Client: The target is a PilT domain protein from Acidobacteriota: MSRIFWDTNVFIYLFENHAIHQKEAMALRTKMLVRGDELITSWVTVGEIQVQSPRRASIGNYSKYRDVIVQTARVLAFEEVASDRYREVRQLTSVRGPDAMQLACAAAAGVEIFVTNDKKLHGLQVPGIHFIASIASAEHLL

The starting nanobody is: QVQLVESGGGLVQAEGSLRLSCLVSGDAFSFFLVGWYRQAPGKQREFVARILLTGDTEYADSVRGRFTISKDNSKKTLYLQMGSLQPEDTAVYYCRLDLKKPYWGQGTQVTVSS

Predicted complex (target, then binder):
């Protein structure tokens, strides 16, 4: 039973009709549910998803997506422990902005996998995160 | 709060059919792992069928070919079509939903007489 952190785009793929990545996100989530793994994300995810409109969805669907994330995941705040981890991320890597905050929140919680399709993140070593992996790779690792 | 209401149970003759329903409250229904379990008197609760988020279905060997699980996301309802019922199918049937944690219904009794 692992702690698995999802980046914003993984939720977008789950919610929206993307030809390949939606199926991958559904498969990953199914495996986590069968295994009893904990889905974790941060309020950065919730903030980002509320700003980006789905191509086929109204503003009401963004409220629905926020509600679904809160019901499906433990949503981490960026607080004292995460701020310390943010300093470490900024010192150890070239990552900036929202990605650094996401990594910091995940590291503060201690997660097995940080899931993202952003290849720039896959090579990073961040204390408190065991693996940083694509959606497909994360599903295989479980 | 997620709430589940099962219905459709009852008394039926062997070789008969029943359709169970589980109505689910809340907007997250499309993102649940959904399934049916059953518990016969004096036995442990056992898996019957489930629908994966991918849409694929899984069945216990004892019901494969006789039971069909389906769902209607717009009605937020999970179904179990039970055919060729036998006395050993007698049990309380529960819907189970997995999201952040498992949720169980209160169960509906199915009794199959010989």
């Amino acid at each position: 039973m692992s702690r698995i952190f999802w980046d914003t785009n993984v939720f977008i793929y789950l919610f929206e009709n993307h030809a390949i990545h939606q199926k991958e996100a559904m498969a990953l989530r199914t495996k986590m549910l069968v295994r009893g793994d904990e889905l974790i994300t941060s309020w950065v995810t919730v903030g980002e998803i509320q700003v980006q409109s789905p191509r086929r969805a109204s503003i009401g669907n963004y409220s629905k997506y926020r509600d679904v994330i809160v019901q499906t995941a433990r949503v981490l705040a960026f607080e004292e422990v995460a701020s310390d981890r943010y300093r470490e991320v900024r010192q150890l890597t070239s990552v900036r902005g929202p990605d650094a905050m996401q990594l910091a929140c995940a590291a503060a919680a201690g997660v097995e996998i940080f899931v993202t399709n952003d290849k720039k993140l896959h090579g990073l070593q961040v204390p408190g995160i065991h693996f940083i992996a694509s959606i497909a790779s994360a599903e295989h690792l479980l | 709060q997620v709430q589940l209401v099962e219905s459709g149970g009852g008394l039926v003759q062997a070789e008969g059919s029943l359709r169970l329903s589980c109505l689910v409250s809340g907007d997250a229904f499309s993102f649940f792992l959904v399934g049916w379990y059953r518990q016969a008197p004096g036995k442990q609760r056992e898996f019957v069928a489930r629908i994966l988020l991918t849409g694929d279905t899984e069945y216990a060997d004892s019901v494969r070919g006789r039971f069909t699980i389906s769902k209607d996301n717009s009605k937020k309802t999970l179904y179990l079509q039970m055919g060729s019922l036998q006395p050993e199918d007698t049990a309380v049937y529960y819907c189970r939903l997995d999201l952040k944690k498992p949720y169980w219904g209160q169960g509906t009794q199915v009794t199959v007489s010989s």

Consultant: All structures and binding effects discussed here are predicted by computation, not measured.

Client: Numbering sequentially along each chain, what comes of editing the binder's threonine 54 to aspartate?

Consultant: The edit is computed to be unfavorable. Thr54, in CDR2, rests against Met26 and Ala27 of a target helix, whereas Asp54 only grazes Met26. A charged group probably makes a poor partner for those nonpolar residues. The starting design remains our template.

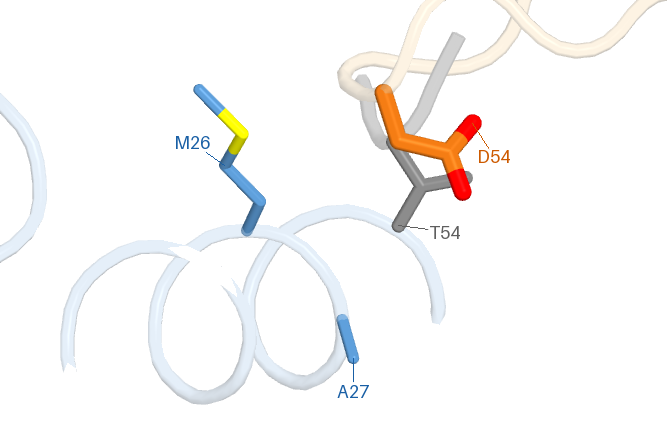
Threonine 54 to aspartate near target Met26 and Ala27, with the old side chain gray, the new one orange and target residues blue. Here and below, any dashes link polar atoms that lie close in one sampled model; the text goes by what most predictions agree on, which may be fewer bonds.

Client: What about threonine 54 to asparagine together with leucine 99 to alanine?

Consultant: That variant is about level by the score, so the template stays. Asn54 gives up target Met26 and Ala27 and just brushes Thr30. In CDR3, Ala99 keeps the backbone hydrogen bond to target Arg29 but loses leucine's packing against Gln71 and Thr72. Binder Ala28 now meets target Gln71 and binder Lys100 rearranges its bonds, which may compensate.

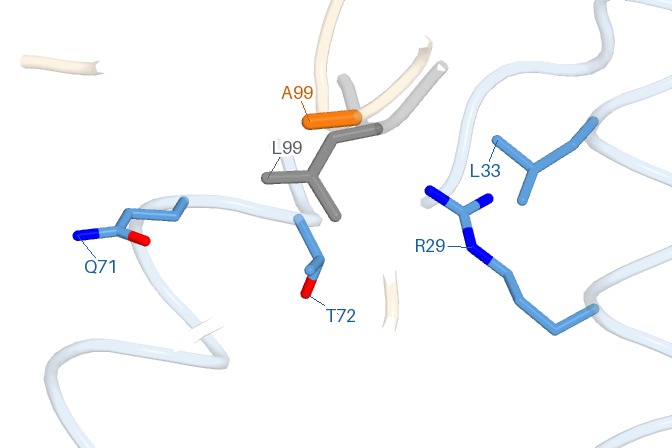
Leucine 99 to alanine, with target Arg29, Leu33, Gln71 and Thr72.

Client: And leucine 53 to proline?

Consultant: The calculation disfavors it. Leu53, in CDR2, lies against target Met26 and Arg29 and makes a backbone hydrogen bond to Thr30. Pro53 shifts to target Thr30 and Leu33 and loses that bond, plausibly because proline has no amide hydrogen and constrains the loop.

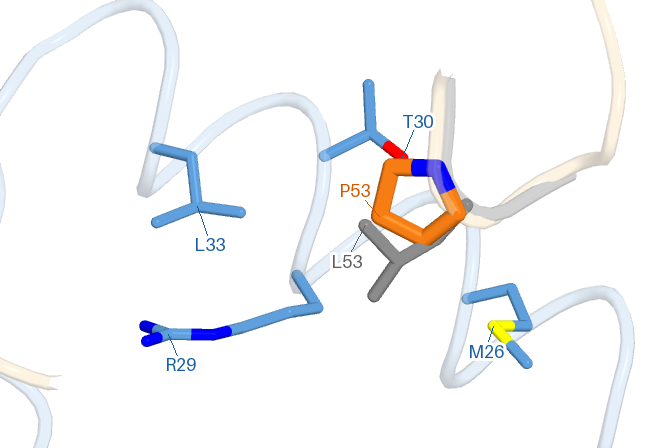
Leucine 53 to proline beside target Met26, Arg29, Thr30 and Leu33.

Client: How does alanine 28 to threonine fare with lysine 100 to tryptophan?

Consultant: It is far inferior by the score. In the template, Ala28 of CDR1 skims target Val68 and Gln71, while Lys100 of CDR3 lies along Gln71 to Ala73 and hydrogen-bonds to the backbone of Val70 and Ala73. The variant cannot be placed reliably on the target, so its contacts are unknown, and neither edit can be singled out.

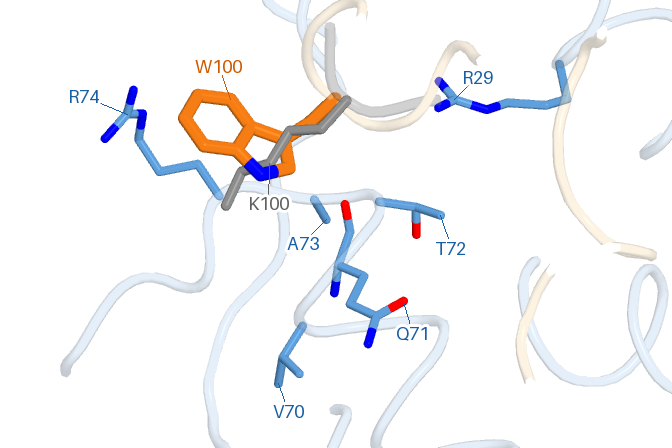
Lysine 100 to tryptophan, with target Arg29 and Val70 through Arg74.

Client: Suppose we combine leucine 53 to tyrosine with leucine 99 to phenylalanine?

Consultant: The pair is computed to be strongly unfavorable. The leucines cover target Met26, Arg29, Gln71 and Thr72, and no trustworthy binding arrangement emerges with the replacements. One or both rings may be too bulky, but there are no contacts to confirm that.

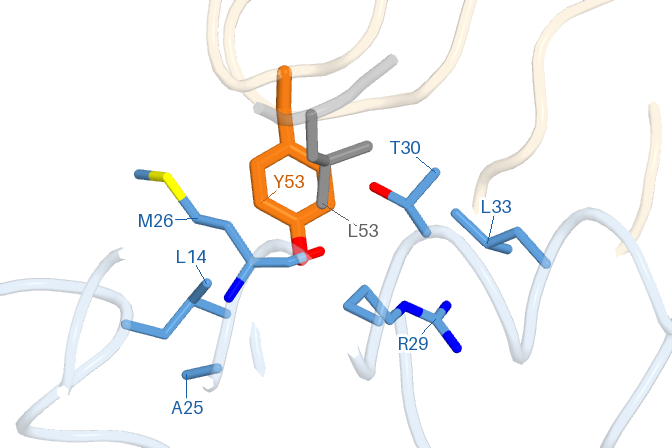
Leucine 53 to tyrosine among target Leu14, Met26, Arg29 and Thr30.

Client: What does leucine 53 to asparagine do?

Consultant: It is disfavored by the calculation. Asn53 loses both leucine's packing and the backbone bond to target Thr30, making only faint contact with Leu14, Gln22 and Met26. The pose shifts too: binder Leu33 and Thr54 lose their partners while Phe32 and Asp98 gain some. A polar amide seems unable to hold CDR2 against this helix.

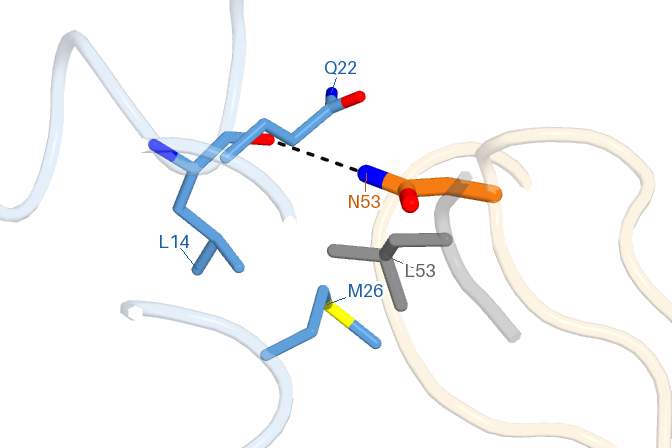
Leucine 53 to asparagine, with the old binder overlaid on the new pose near target Leu14, Gln22 and Met26.

Client: What about phenylalanine 31 to tyrosine plus phenylalanine 32 to asparagine?

Consultant: This variant is superior by the score and becomes the template. In CDR1, Tyr31 keeps phenylalanine's seat on target Leu14, Phe15 and Val68. Phe32 has no consistent partner, whereas Asn32 hydrogen-bonds to target Arg29 and Thr72. Elsewhere, binder Ala28 gains target Gln71, while binder Thr54 loses its packing and Leu99 its backbone bond. The new polar bonds are a plausible source of the gain, though the two edits are not separated.

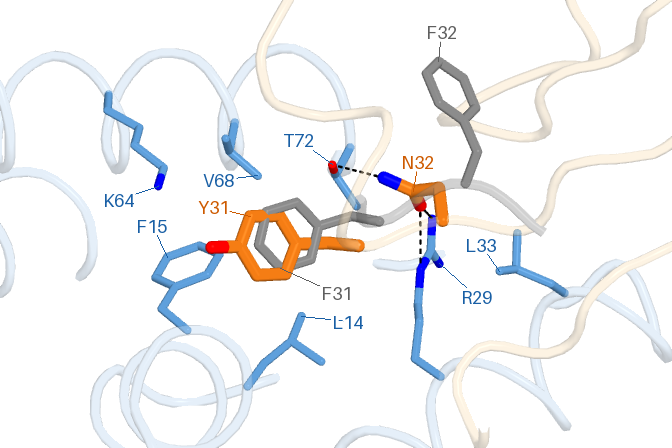
Phenylalanine 31 to tyrosine and phenylalanine 32 to asparagine, with target Leu14, Phe15, Arg29, Val68 and Thr72.

Client: From there, leucine 53 to valine with leucine 99 to histidine?

Consultant: Together they are computed to be unfavorable. Val53 keeps target Met26 and Arg29 and adds packing and a backbone bond to Thr30. His99 stays against target Gln71 and adds a hydrogen bond to its backbone. However, binder Asp27 leaves target Lys64 and sits near the similarly charged Asp67, and binder Asn32 loses its bond to target Thr72. Those costs may outweigh the gains.

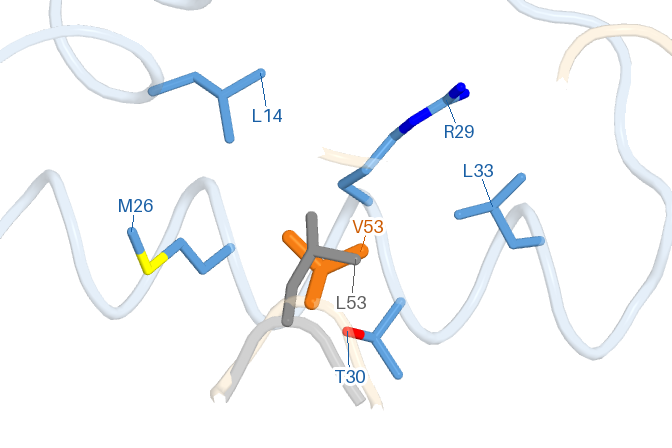
Leucine 53 to valine near target Met26, Arg29 and Thr30.

Client: And tyrosine 31 to leucine with aspartate 98 to tryptophan?

Consultant: The calculation heavily disfavors that variant. Leu31 reaches only target Phe15, giving up Leu14 and Val68. In CDR3, Trp98 hardly meets target Arg29 and Leu33, just like the aspartate. The reduced hydrophobic coverage makes position 31 the likelier cause, although the tryptophan may contribute.

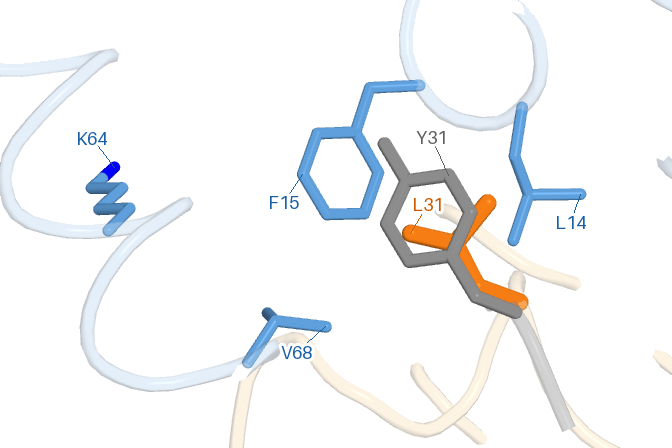
Tyrosine 31 to leucine, with target Leu14, Phe15, Lys64 and Val68.

Client: What happens on editing the binder's leucine 33 to isoleucine?

Consultant: It is computed to be favorable, and Ile33 joins the template. Either side chain at this CDR1 position sits against the target's own Leu33, so the contacts do not explain the gain. Branching nearer the backbone might give a snugger fit.

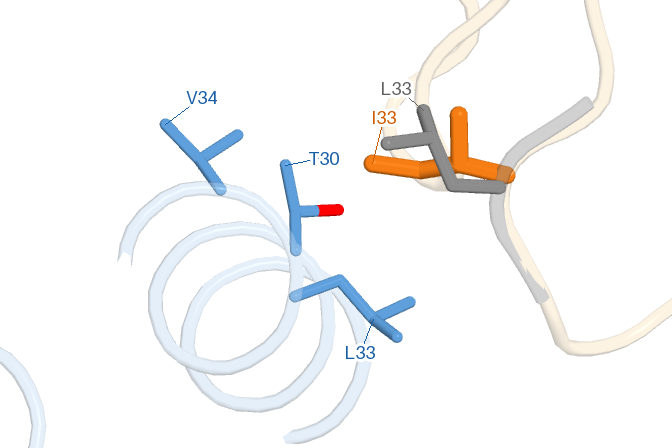
Leucine 33 to isoleucine facing target Thr30, Leu33 and Val34.

Client: How does threonine 54 to aspartate fare on this template?

Consultant: Here it is computed to be roughly neutral and is not kept. Thr54 now only skims target Ala27 and Thr30, and Asp54 grazes Met26, though binder Leu53 loses its backbone bond to target Thr30. Threonine has less packing to lose than in the starting design, which may be why the same edit costs less.

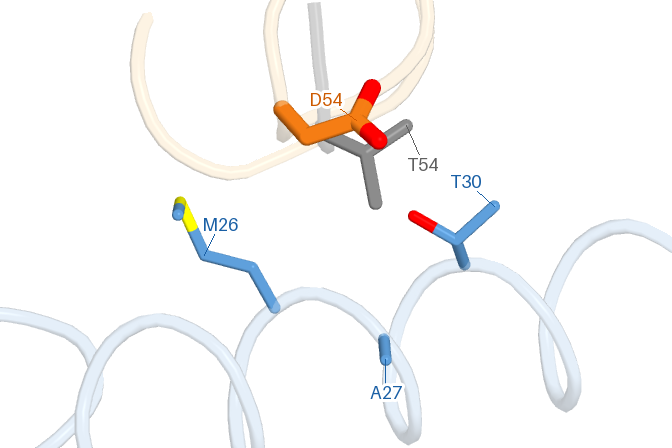
Threonine 54 to aspartate beside target Met26, Ala27 and Thr30.

Client: And leucine 53 to isoleucine?

Consultant: By the score, it is inferior. Ile53 still lies against target Met26 and Arg29, but the backbone bond to Thr30 is gone. Since the two side chains are equally large and both hydrophobic, shape is the likely difference.

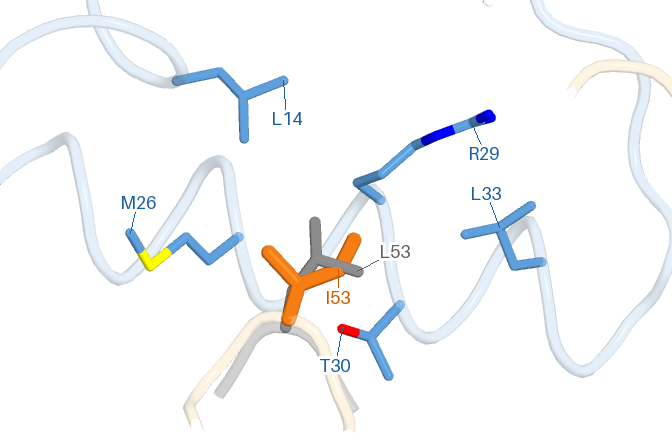
Leucine 53 to isoleucine, with target Met26, Arg29 and Thr30.

Client: What about leucine 53 to valine alone?

Consultant: The calculation favors it, so Val53 enters the template. It preserves leucine's contacts with target Met26 and Arg29 and the backbone bond to Thr30, and also nestles against Thr30. Binder Thr54 regains target Met26. The shorter side chain may let the loop settle closer. This casts suspicion on His99 in the earlier pair, although the template has changed since.

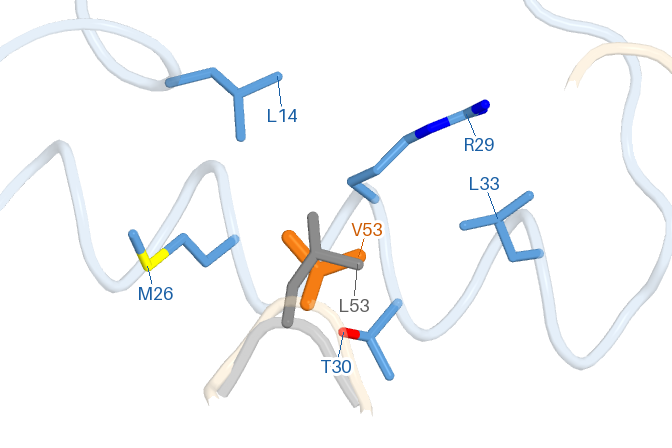
Leucine 53 to valine among target Leu14, Met26, Arg29, Thr30 and Leu33.

Client: And leucine 99 to phenylalanine by itself?

Consultant: That variant is far inferior by the score. Leu99 only lightly meets target Arg29, Leu33 and Gln71, while Phe99 presses on Gln71 and forms a backbone bond to Arg29. But binder Ala28 loses target Gln71, and binder Asp27 trades target Lys64 for proximity to the negative Asp67. The ring appears to gain its contacts at CDR1's expense.

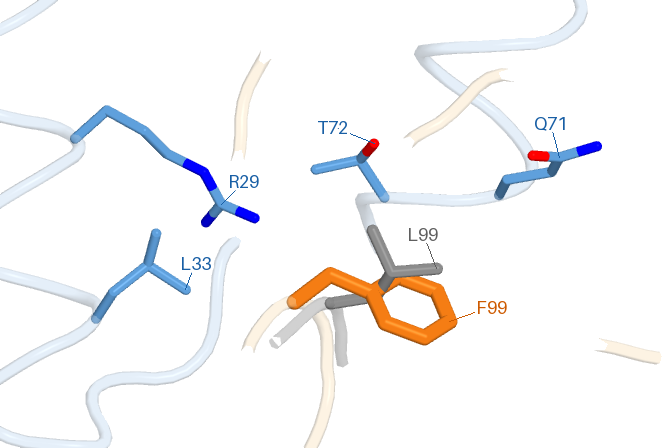
Leucine 99 to phenylalanine near target Arg29, Leu33, Gln71 and Thr72.

Client: What does lysine 100 to arginine do?

Consultant: The calculation has no clear preference, and lysine stays. Arg100 keeps the packing along target Gln71, Thr72 and Ala73 and extends to Arg74, but drops the hydrogen bond to Val70's backbone. It looks like an even trade between long, positive side chains.

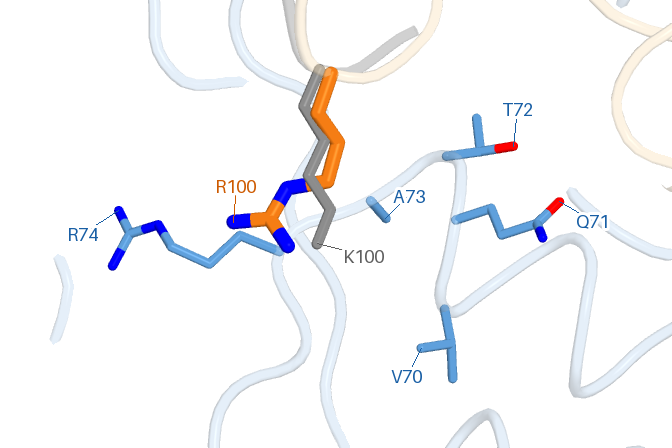
Lysine 100 to arginine along target Val70 through Arg74.

Client: How about leucine 99 to valine?

Consultant: It is about equal by the score, leaving the template unchanged. Both residues merely brush target Arg29, Leu33 and Gln71, so a smaller side chain presumably has little to lose.

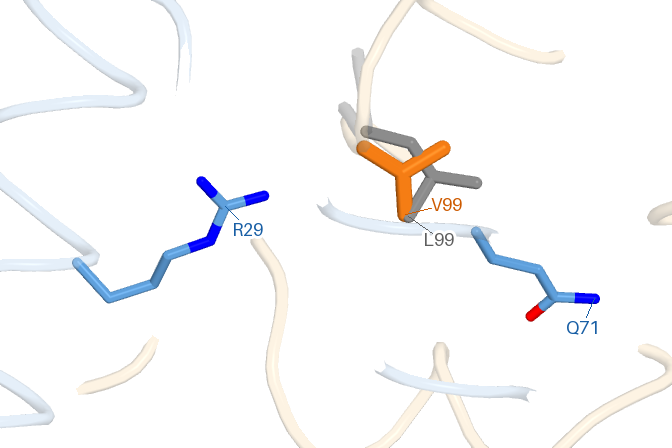
Leucine 99 to valine, with target Arg29 and Gln71.

Client: And tyrosine 31 to histidine?

Consultant: This edit is computed to be very unfavorable. His31 retains target Leu14 and Phe15 but not Val68, and binder Asp27 comes near the like charge of target Asp67. The smaller, more polar ring probably cannot cover the whole hydrophobic patch, consistent with the leucine variant here.

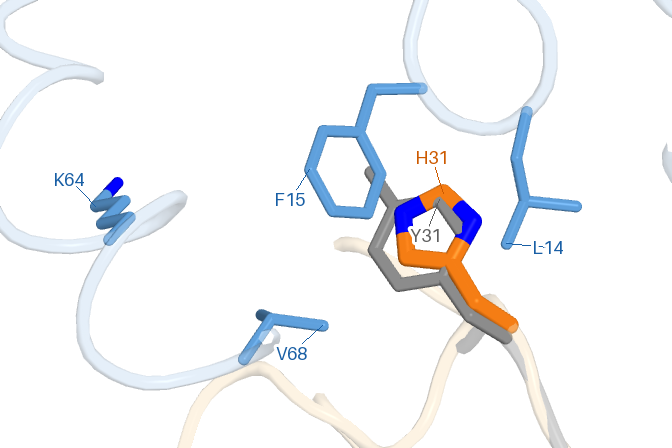
Tyrosine 31 to histidine beside target Leu14, Phe15, Lys64 and Val68.

Client: What about lysine 100 to tryptophan on its own?

Consultant: It is disfavored by the calculation. Trp100 makes a backbone-to-backbone bond with target Gln71, but forfeits lysine's bond to Val70 and its packing from Gln71 to Ala73. New contacts from binder Val2 to target Gln71 and binder Asn32 to target Thr72 apparently do not compensate. A rigid ring may follow this stretch less well than a flexible chain.

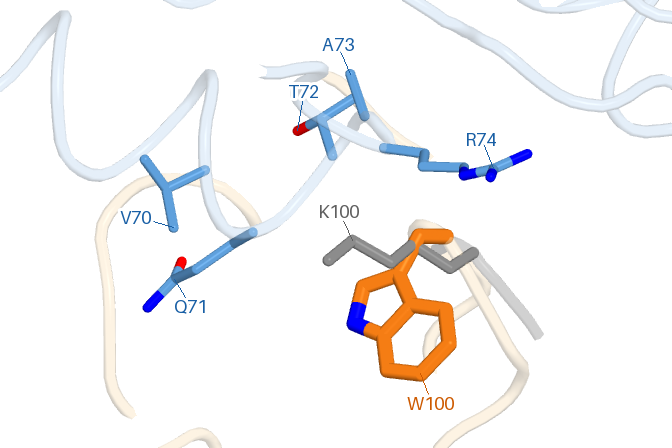
Lysine 100 to tryptophan along target Val70 through Arg74.

Client: Which design is best overall?

Consultant: The template carrying Tyr31, Asn32, Ile33 and Val53, which is far superior to the start by the score and has a confidently predicted interface: QVQLVESGGGLVQAEGSLRLSCLVSGDAFSYNIVGWYRQAPGKQREFVARILVTGDTEYADSVRGRFTISKDNSKKTLYLQMGSLQPEDTAVYYCRLDLKKPYWGQGTQVTVSS

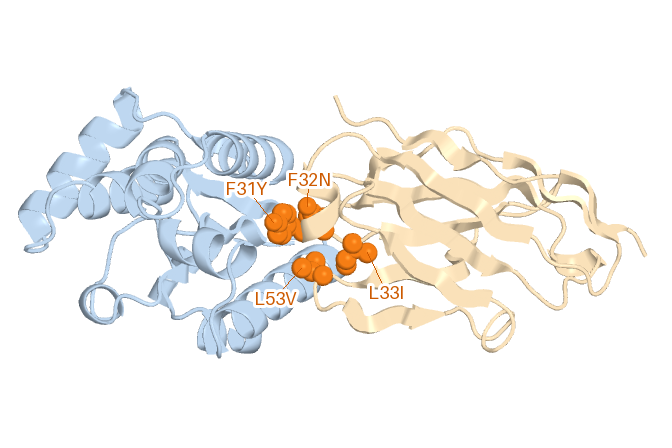
The whole final complex, with the target pale blue, the binder pale orange and side chains that differ from the start as orange spheres.

Client: So what does this target want from a binder?

Consultant: In CDR1, the predictions favor a large aromatic ring at 31 spanning target Leu14, Phe15 and Val68. Tyrosine there is favored jointly with asparagine at 32, which hydrogen-bonds to target Arg29, and isoleucine at 33 suits target Leu33. In CDR2, they favor compact, hydrophobic valine at 53 against target Met26, Arg29 and Thr30, with binder Leu52 and Thr54 lining the same helix. In CDR3, they favor a long, positive side chain at 100, lysine or arginine, along target Gln71 to Ala73.

They disfavor histidine at 31; proline, asparagine or isoleucine at 53; and tryptophan at 100. Aspartate at 54 is neutral at best. Position 99 tolerates leucine or valine but not phenylalanine: extra contacts there appear not to pay when they disturb CDR1 and leave binder Asp27 near target Asp67.